Engineer: The target is a trafficking protein particle complex subunit from Elasmobranchii.

Target sequence: MSQQSSRRPEKQKISTELFILTYGTLVAQLCEDYEKDEDINKQLDKMGRNIGMKLVEDFLARSNIAQCRNFYETADVIAKVAFKMYLGVTPRVTFWSQAGDDCSLFLEKNPLLGYVEIPEKHSCLLYSNMICGILKGALKMVRLQVDIQLLQDLVKDDKVTEIRMKLMRRHKVVRTVEKEQRYCGDT

Starting minibinder sequence: SLPTQEEVKKLVDENPEIPVLRKLFDRAKEIYDEYERLKASGAGSEEEREALKAYAEFILLFIVLISP

Here is the predicted structure of the unmutated complex.
């Protein structure tokens, strides 16, 4: 069907702005309800995974993207299609390892950081952690085990948001499903 | 604050070509009304927190699903 010059930029901006406002309100409320940043980060991750698991079918149906052949394609689809579709931004995919199983998504201006000021006592808060959760939930549904870490976030005095993605190399054994070893360093 | 029901309804009314949005709005309203009831009862409890998180999860998913 012929697409007459894209007319959706205003609708995408409105839905993106509503998402950002709602997200900031949620984080502010979690900060009031939970004392430890670790618990807030876990809640954001869990909520993100729930959303991501439900979102993946819609994403695949709307994007018309065939299954990716390798991790390069997976990362490219995440950055150019998924982030653009849902957040209106396109992060850079950089810092590829030689094996092609480890890279970073860089958002030079994280759109989530517009509406909430986080008190300094929340120095360990991972403000954007729901994005990591969404990625984990969605990728698990397409049977990719990817370790995802939020390395930088604007809220923590960082100028960019960096999400590290590492494809886990394992041959799945039925009895050991979900027991992937993760090495996050000090978190 | 979380988006008001008026703000969400405005978005639904502006997208009449997506009829499922009204059904989703009705569901969001039900969840929010339950949260308000728990809050007014003075529970201040895990049930109230879980209801708020359920509402936020639904609203965030709703916003994503209506993205063009």
């Amino acid at each position: 069907m012929s697409q007459q010059s894209s007319r959706r930029p205003e609708k995408q901006k409105i839905s993106t702005e509503l998402f950002i406002l709602t997200y900031g309100t949620l984080v502010a409320q979690l900060c009031e309800d939970y004392e430890k940043d670790e618990d807030i980060n876990k809640q954001l991750d869990k909520m993100g995974r729930n959303i991501g698991m439900k979102l993946v079918e819609d994403f695949l149906a709307r994007s018309n993207i065939a299954q990716c052949r390798n991790f390069y394609e997976t990362a490219d689809v995440i950055a150019k299609v998924a982030f653009k579709m849902y957040l209106g931004v396109t992060p850079r995919v950089t810092f590829w390892s030689q094996a092609g199983d480890d890279c970073s998504l860089f958002l030079e201006k994280n759109p989530l950081l517009g509406y909430v000021e986080i008190p300094e006592k929340h120095s360990c808060l991972l403000y954007s952690n729901m994005i990591c959760g969404i990625l984990k939930g969605a990728l698990k549904m397409v049977r990719l085990q990817v370790d995802i870490q939020l390395l930088q976030d604007l809220v923590k005095d960082d100028k960019v948001t960096e999400i590290r993605m590492k494809l886990m190399r394992r041959h799945k054994v039925v009895r050991t499903v979900e027991k992937e070893q993760r090495y996050c360093g000090d978190t | 604050s979380l988006p008001t029901q008026e703000e969400v309804k405005k978005l639904v009314d502006e997208n009449p070509e997506i009829p499922v949005l009204r059904k989703l709005f009705d569901r969001a309203k039900e969840i929010y009304d339950e949260y308000e009831r728990l809050k007014a009862s003075g529970a201040g409890s895990e049930e109230e927190r879980e209801a708020l998180k359920a509402y936020a999860e639904f609203i965030l998913l709703f916003i994503v699903l209506i993205s063009p």

Analyst: Every structure and binding outcome discussed here is a computed prediction, and none is a measurement.

Engineer: How does the binder fare with L2I and E17R?

Analyst: It ranks about level with the starting design, which remains the baseline. In the binder's opening loop, I2 lies against target T25 just as leucine does. In another loop, R17 gives up the salt bridge to target K11, while the binder's tail gains hydrogen bonds to target M85 and R62. Either that bridge matters little or the gains offset it.

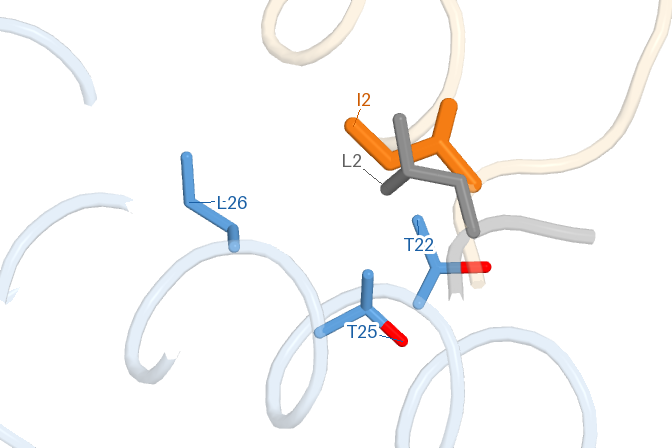
L2I near target T22, T25 and L26, with the old side chain gray, the new one orange and target residues blue. Only one of the repeated predictions is pictured each time, with dashes for its possible hydrogen bonds; the description keeps to bonds found in a majority of the models.

Engineer: What about V64L, in the binder's third helix?

Analyst: This mutant ranks higher and becomes the baseline. Leucine keeps valine's contacts with target F19, L55 and Y86, though a backbone hydrogen bond to target R62 goes. Its longer reach probably suits this hydrophobic patch. Elsewhere, binder E57 gains a salt bridge to target K54, and binder L11 and L61 meet target L18 and I51, respectively.

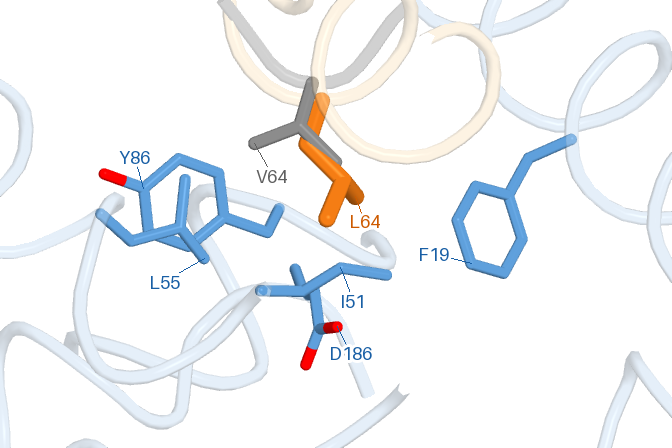
V64L with target F19, I51, L55, Y86 and D186.

Engineer: And A28I in the second helix, together with L52F in the third?

Analyst: That makes a far better predicted binder, and both replacements join the baseline. Position 28 has no lasting contact with the target before or after. F52 keeps leucine's contact with target Q29 and adds L26, while binder A56 loses L26 and binder L11 loses L18. The ring plausibly covers more nonpolar surface, but I28 could help within the binder, so neither gets sole credit.

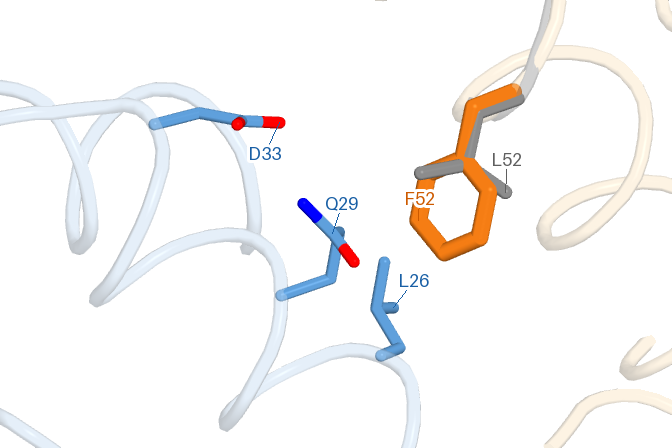
L52F beside target L26, Q29 and D33.

Engineer: What do D33E and E48D do to the binder?

Analyst: The mutant ranks lower, so both are dropped. These positions, in the second and third helices, keep their charge and stay clear of the target. The contacts don't explain the decline, although aspartate generally favors a helix less than glutamate does.

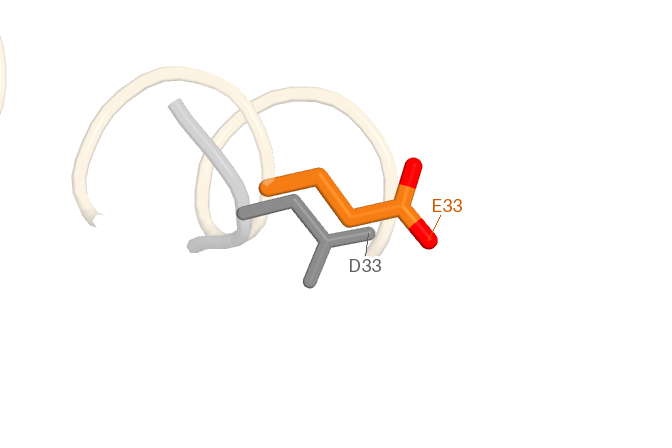
Binder D33E, with no target residue near enough to draw.

Engineer: Suppose the third helix takes R49Y and L61F.

Analyst: Then it is a poorer predicted binder, and the baseline stands. Y49 meets target D33 as arginine does, but has no positive charge to complement it. F61 retains leucine's partners, target I51, K54 and L55, while binder K53 stops nestling against target Q43. The lost charge or an awkwardly fitting ring could be responsible.

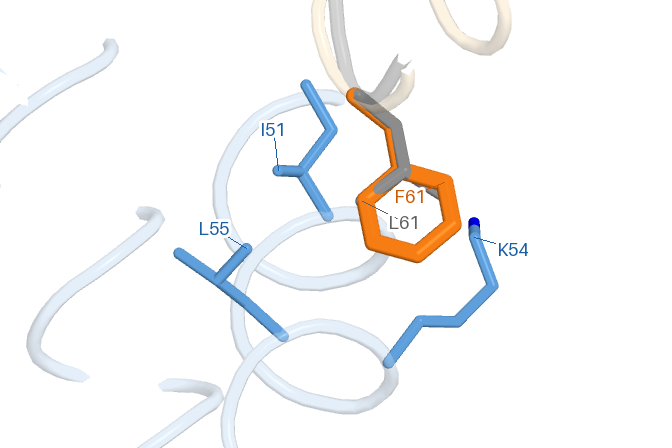
L61F against target I51, K54 and L55.

Engineer: How about G44F, in the loop before the third helix?

Analyst: The ranking is essentially unchanged, and glycine stays. Neither residue engages the target, so the added ring has no evident partner there. The binder's modelled pose does change, for reasons the contacts leave unclear.

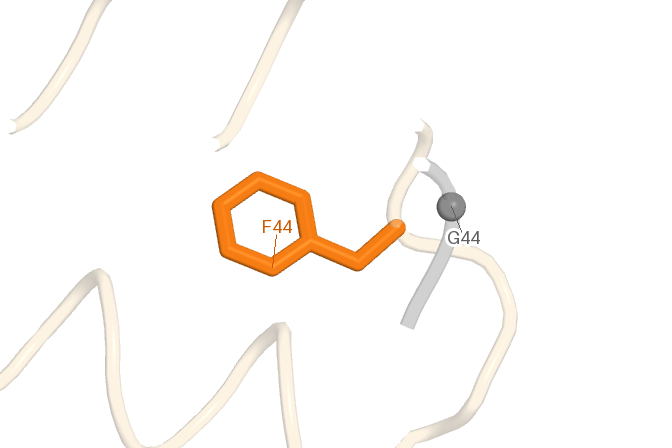
G44F, with the old binder overlaid on the new pose and no target residue near enough to draw.

Engineer: What happens with L2S?

Analyst: It ranks below the baseline and is set aside. Serine loses leucine's contact with target T25. Binder T4, E7 and A56 pick up target T22, L18 and L26, respectively, but apparently cannot compensate. Since isoleucine is tolerated here, the position seems to favor a sizeable nonpolar side chain.

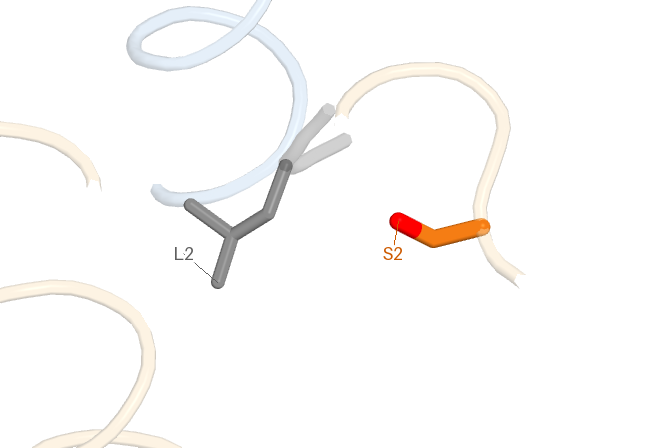
L2S, with the old binder overlaid on the new pose and no target residue near enough to draw.

Engineer: And Q5P in the first helix, with P68A at the binder's far end?

Analyst: This pair ranks higher and is carried forward. Position 5 stays off the target, and proline often suits the start of a helix. At 68, proline touches target K11 and Q12 and makes a backbone hydrogen bond to R62, whereas alanine settles against R62, M85 and Y86. Binder L64 adds target L87, binder I63 adds S15, and binder L65 takes over a backbone bond to R62 from S67. A less constrained tail may seat better, though neither replacement is isolated.

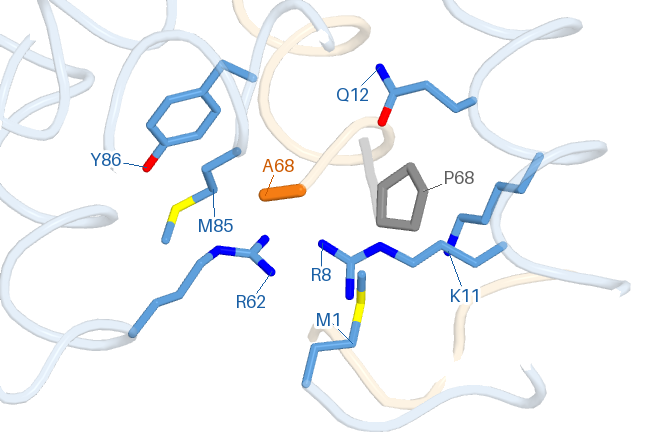
P68A with target M1, R8, K11, Q12, R62, M85 and Y86.

Engineer: Where do P3S and L65E leave the design?

Analyst: About level with the baseline, so neither is kept. In the opening loop, serine only grazes target L18, which proline rests against. In the third helix, E65 preserves leucine's contacts with target L55, D58 and R62. It adds a salt bridge to R62 but brings its negative charge close to D58, so attraction and repulsion may cancel.

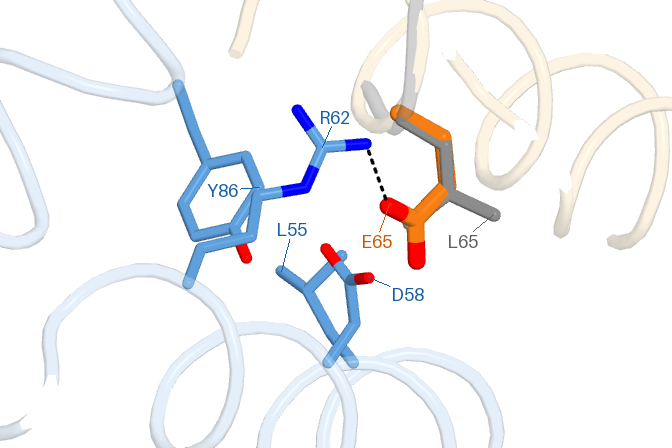
L65E among target L55, D58, R62 and Y86.

Engineer: What does E57D do, in the middle of the third helix?

Analyst: It leaves the ranking much the same, and glutamate stays. The shorter aspartate still touches target M47 and I51, but loses the hydrogen bond to N50 and the salt bridge to K54. Those polar links therefore look dispensable, at least while the residue remains acidic.

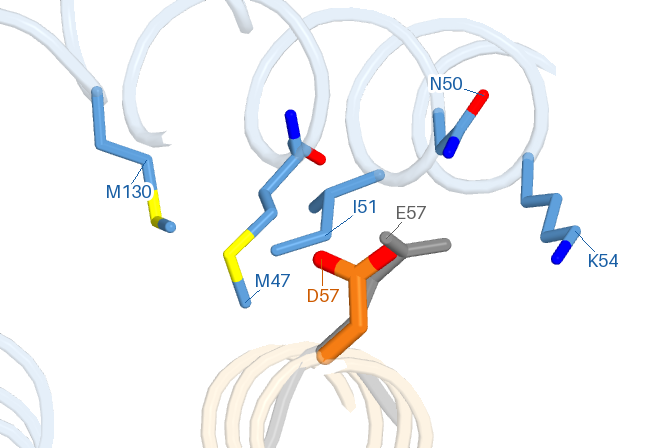
E57D with target M47, N50, I51, K54 and M130.

Engineer: How does L65V compare?

Analyst: It is an equally good predicted binder, roughly, and is not adopted. Valine keeps the contact with target D58 and the backbone bond to R62 but falls short of L55. Binder I66 also loses target S15, and binder A68 loses R62. With glutamate tolerated too, side chain identity seems to matter little at 65.

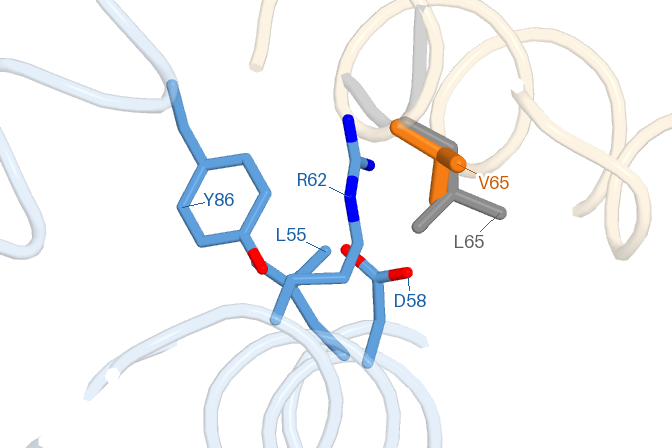
L65V near target L55, D58, R62 and Y86.

Engineer: And I63M, in the same helix?

Analyst: The ranking hardly moves, so isoleucine remains. Methionine holds on to target L18 and F19 and lets go of S15 and T22, while binder I59 picks up T22. Keeping the hydrophobic partners may be enough.

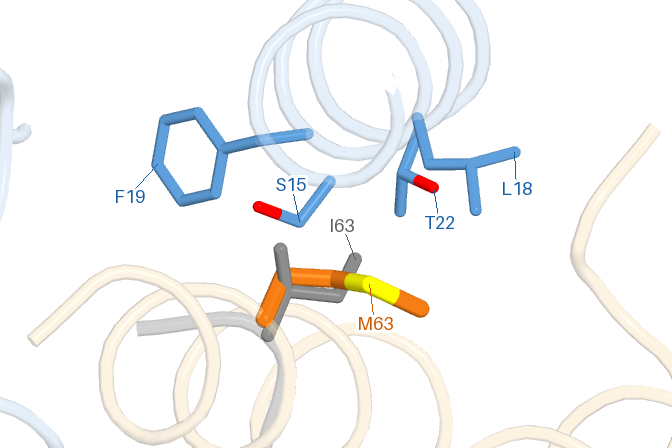
I63M beside target S15, L18, F19 and T22.

Engineer: What comes of L64F?

Analyst: It ranks alongside the baseline, which keeps leucine. The ring retains target F19, L55, Y86 and L87 and extends to I51 and I134. However, binder L60 loses target Y23 and binder L61 loses I51. The patch appears to accept extra bulk at the expense of neighboring contacts.

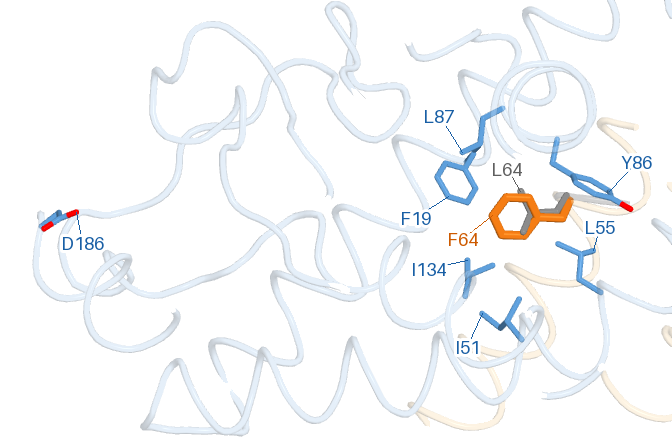
L64F among target F19, I51, L55, Y86, L87, I134 and D186.

Engineer: Take A56F with L60S, a helical turn apart.

Analyst: The result is a poorer predicted binder, and neither is retained. Where alanine only brushes target L26 and M47, F56 reaches both, plus T22, Y23 and M130. But S60 merely skims target F19 and I51, giving up leucine's hold on F19, T22, Y23 and M130. Binder K53, L61 and L64 shed contacts too. A polar residue in this hydrophobic site is the likely cost, though the ring may also crowd its neighbors.

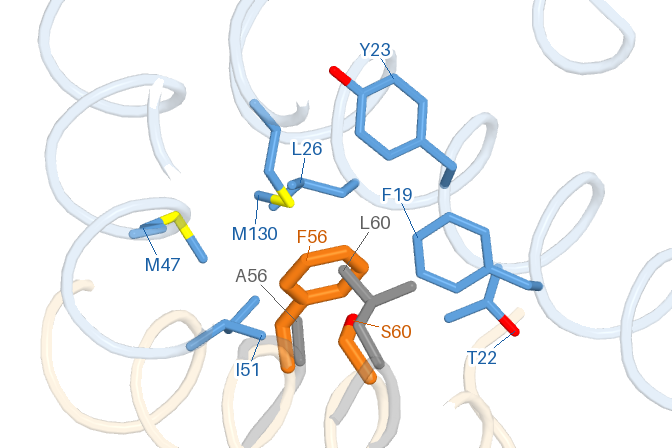
L60S and A56F with target F19, T22, Y23, L26, M47, I51 and M130.

Engineer: What about A56T?

Analyst: There is no clear change in rank, and alanine stays. Threonine makes firmer contact with target L26, while binder I63 loses target T22. There seems to be room for a slightly larger side chain, without a net benefit.

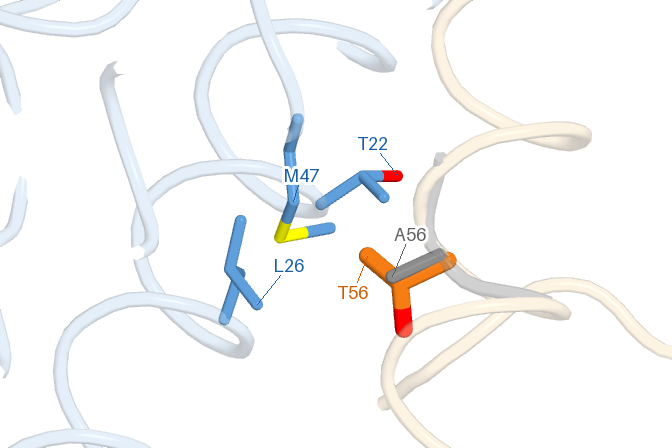
A56T near target T22, L26 and M47.

Engineer: How do L2F and E50D perform together?

Analyst: They rank on a par with the baseline and are left out. F2 spreads from target T25 onto T22 and L26. In the third helix, D50 loses glutamate's faint contact with target Y34. Binder I63 and L64 also part from target S15 and L87, respectively, so the ring's gains may be offset.

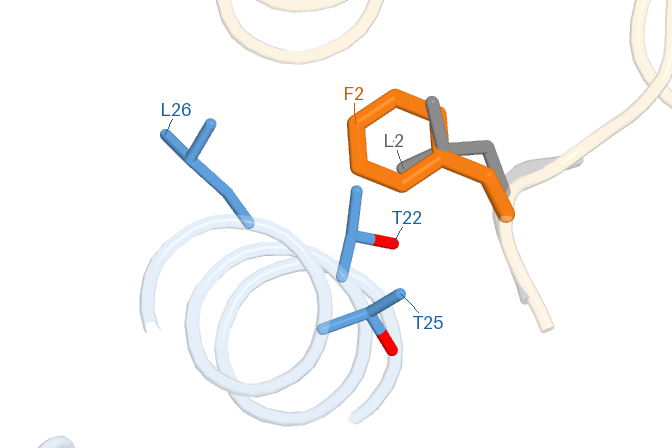
L2F against target T22, T25 and L26.

Engineer: And E57R with S67V, both in the third helix?

Analyst: This mutant ranks far lower and is discarded. No reliable bound arrangement emerges, so its contacts are unknown. In the baseline, E57 pairs with target K54 and N50, while S67 hydrogen-bonds to target S15 and touches Y86. Arginine could repel K54, and valine lacks serine's hydroxyl. Since E57D loses its polar links harmlessly, their loss alone is an unlikely explanation.

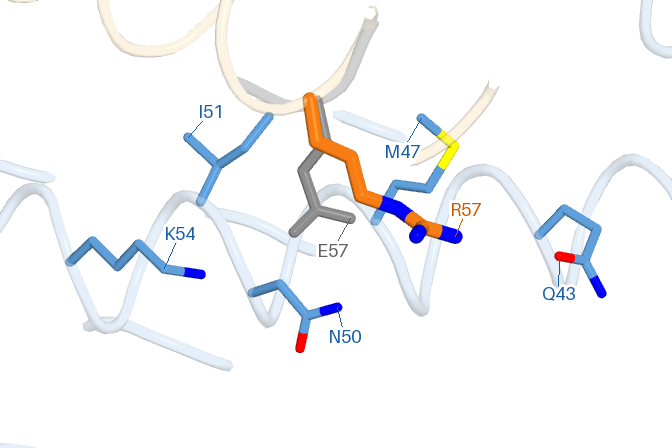
E57R overlaid on the earlier design's pose, with target Q43, M47, N50, I51 and K54.

Engineer: What is the effect of L2Y with A56R?

Analyst: It gives a much poorer predicted binder, so the baseline holds. The binder's placement is again too uncertain to read contacts from. Tyrosine replaces the leucine beside target T25, where phenylalanine is tolerated. That casts more suspicion on R56, which would put a long, charged side chain near target L26 and M47, but the pair cannot be separated.

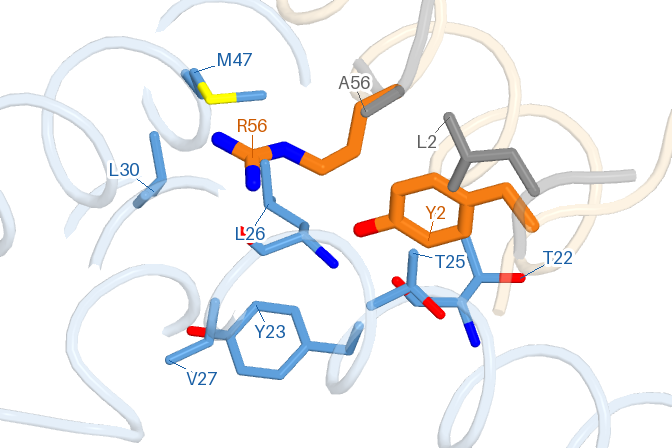
L2Y and A56R overlaid on the earlier design's pose, with target T22, Y23, T25, L26, V27, L30 and M47.

Engineer: Which design is best overall?

Analyst: The one carrying Q5P, A28I, L52F, V64L and P68A. It ranks far above the start, and its interface is predicted with confidence.

Final sequence: SLPTPEEVKKLVDENPEIPVLRKLFDRIKEIYDEYERLKASGAGSEEEREAFKAYAEFILLFILLISA

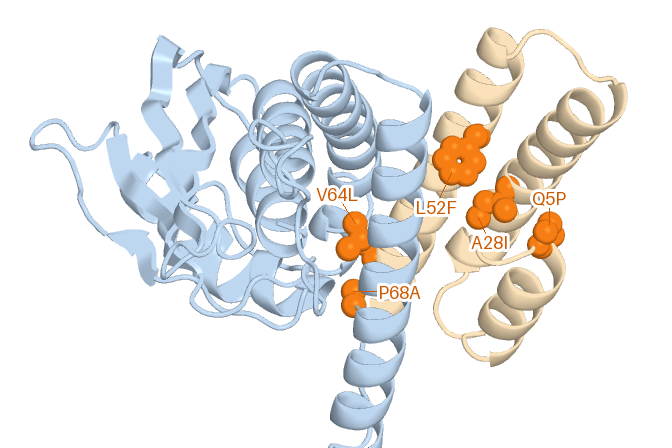
The final complex, with the target pale blue, the binder pale orange and side chains that differ from the start as orange spheres.

Engineer: So what does this target want from a binder?

Analyst: The predictions favor a hydrophobic face on the third helix. Binder L60, L61, I63 and L64 cover a patch including target L18, F19, Y23, I51, L55, Y86 and M130. Leucine at 64 outranks valine, while phenylalanine adds nothing further. F52 against target L26 and Q29, and A68 against R62, M85 and Y86, belong to the best design, though each arrives with another replacement. Position 2 prefers a sizeable nonpolar residue beside target T25.

Among the polar positions, the best design keeps R49 near target D33, K53 bonding to target Y34 and Q43, an acid at 57 near target K54, and serine at 67 by target S15. Position 65 is permissive, and alanine or threonine suits 56.

The predictions argue against serine at 2. With less certainty, because these come in pairs, they also discourage serine at 60, arginine at 56 or 57, valine at 67, and aromatic rings at 49 and 61. Extra contacts alone do not reliably improve predicted binding, especially when neighboring residues lose theirs.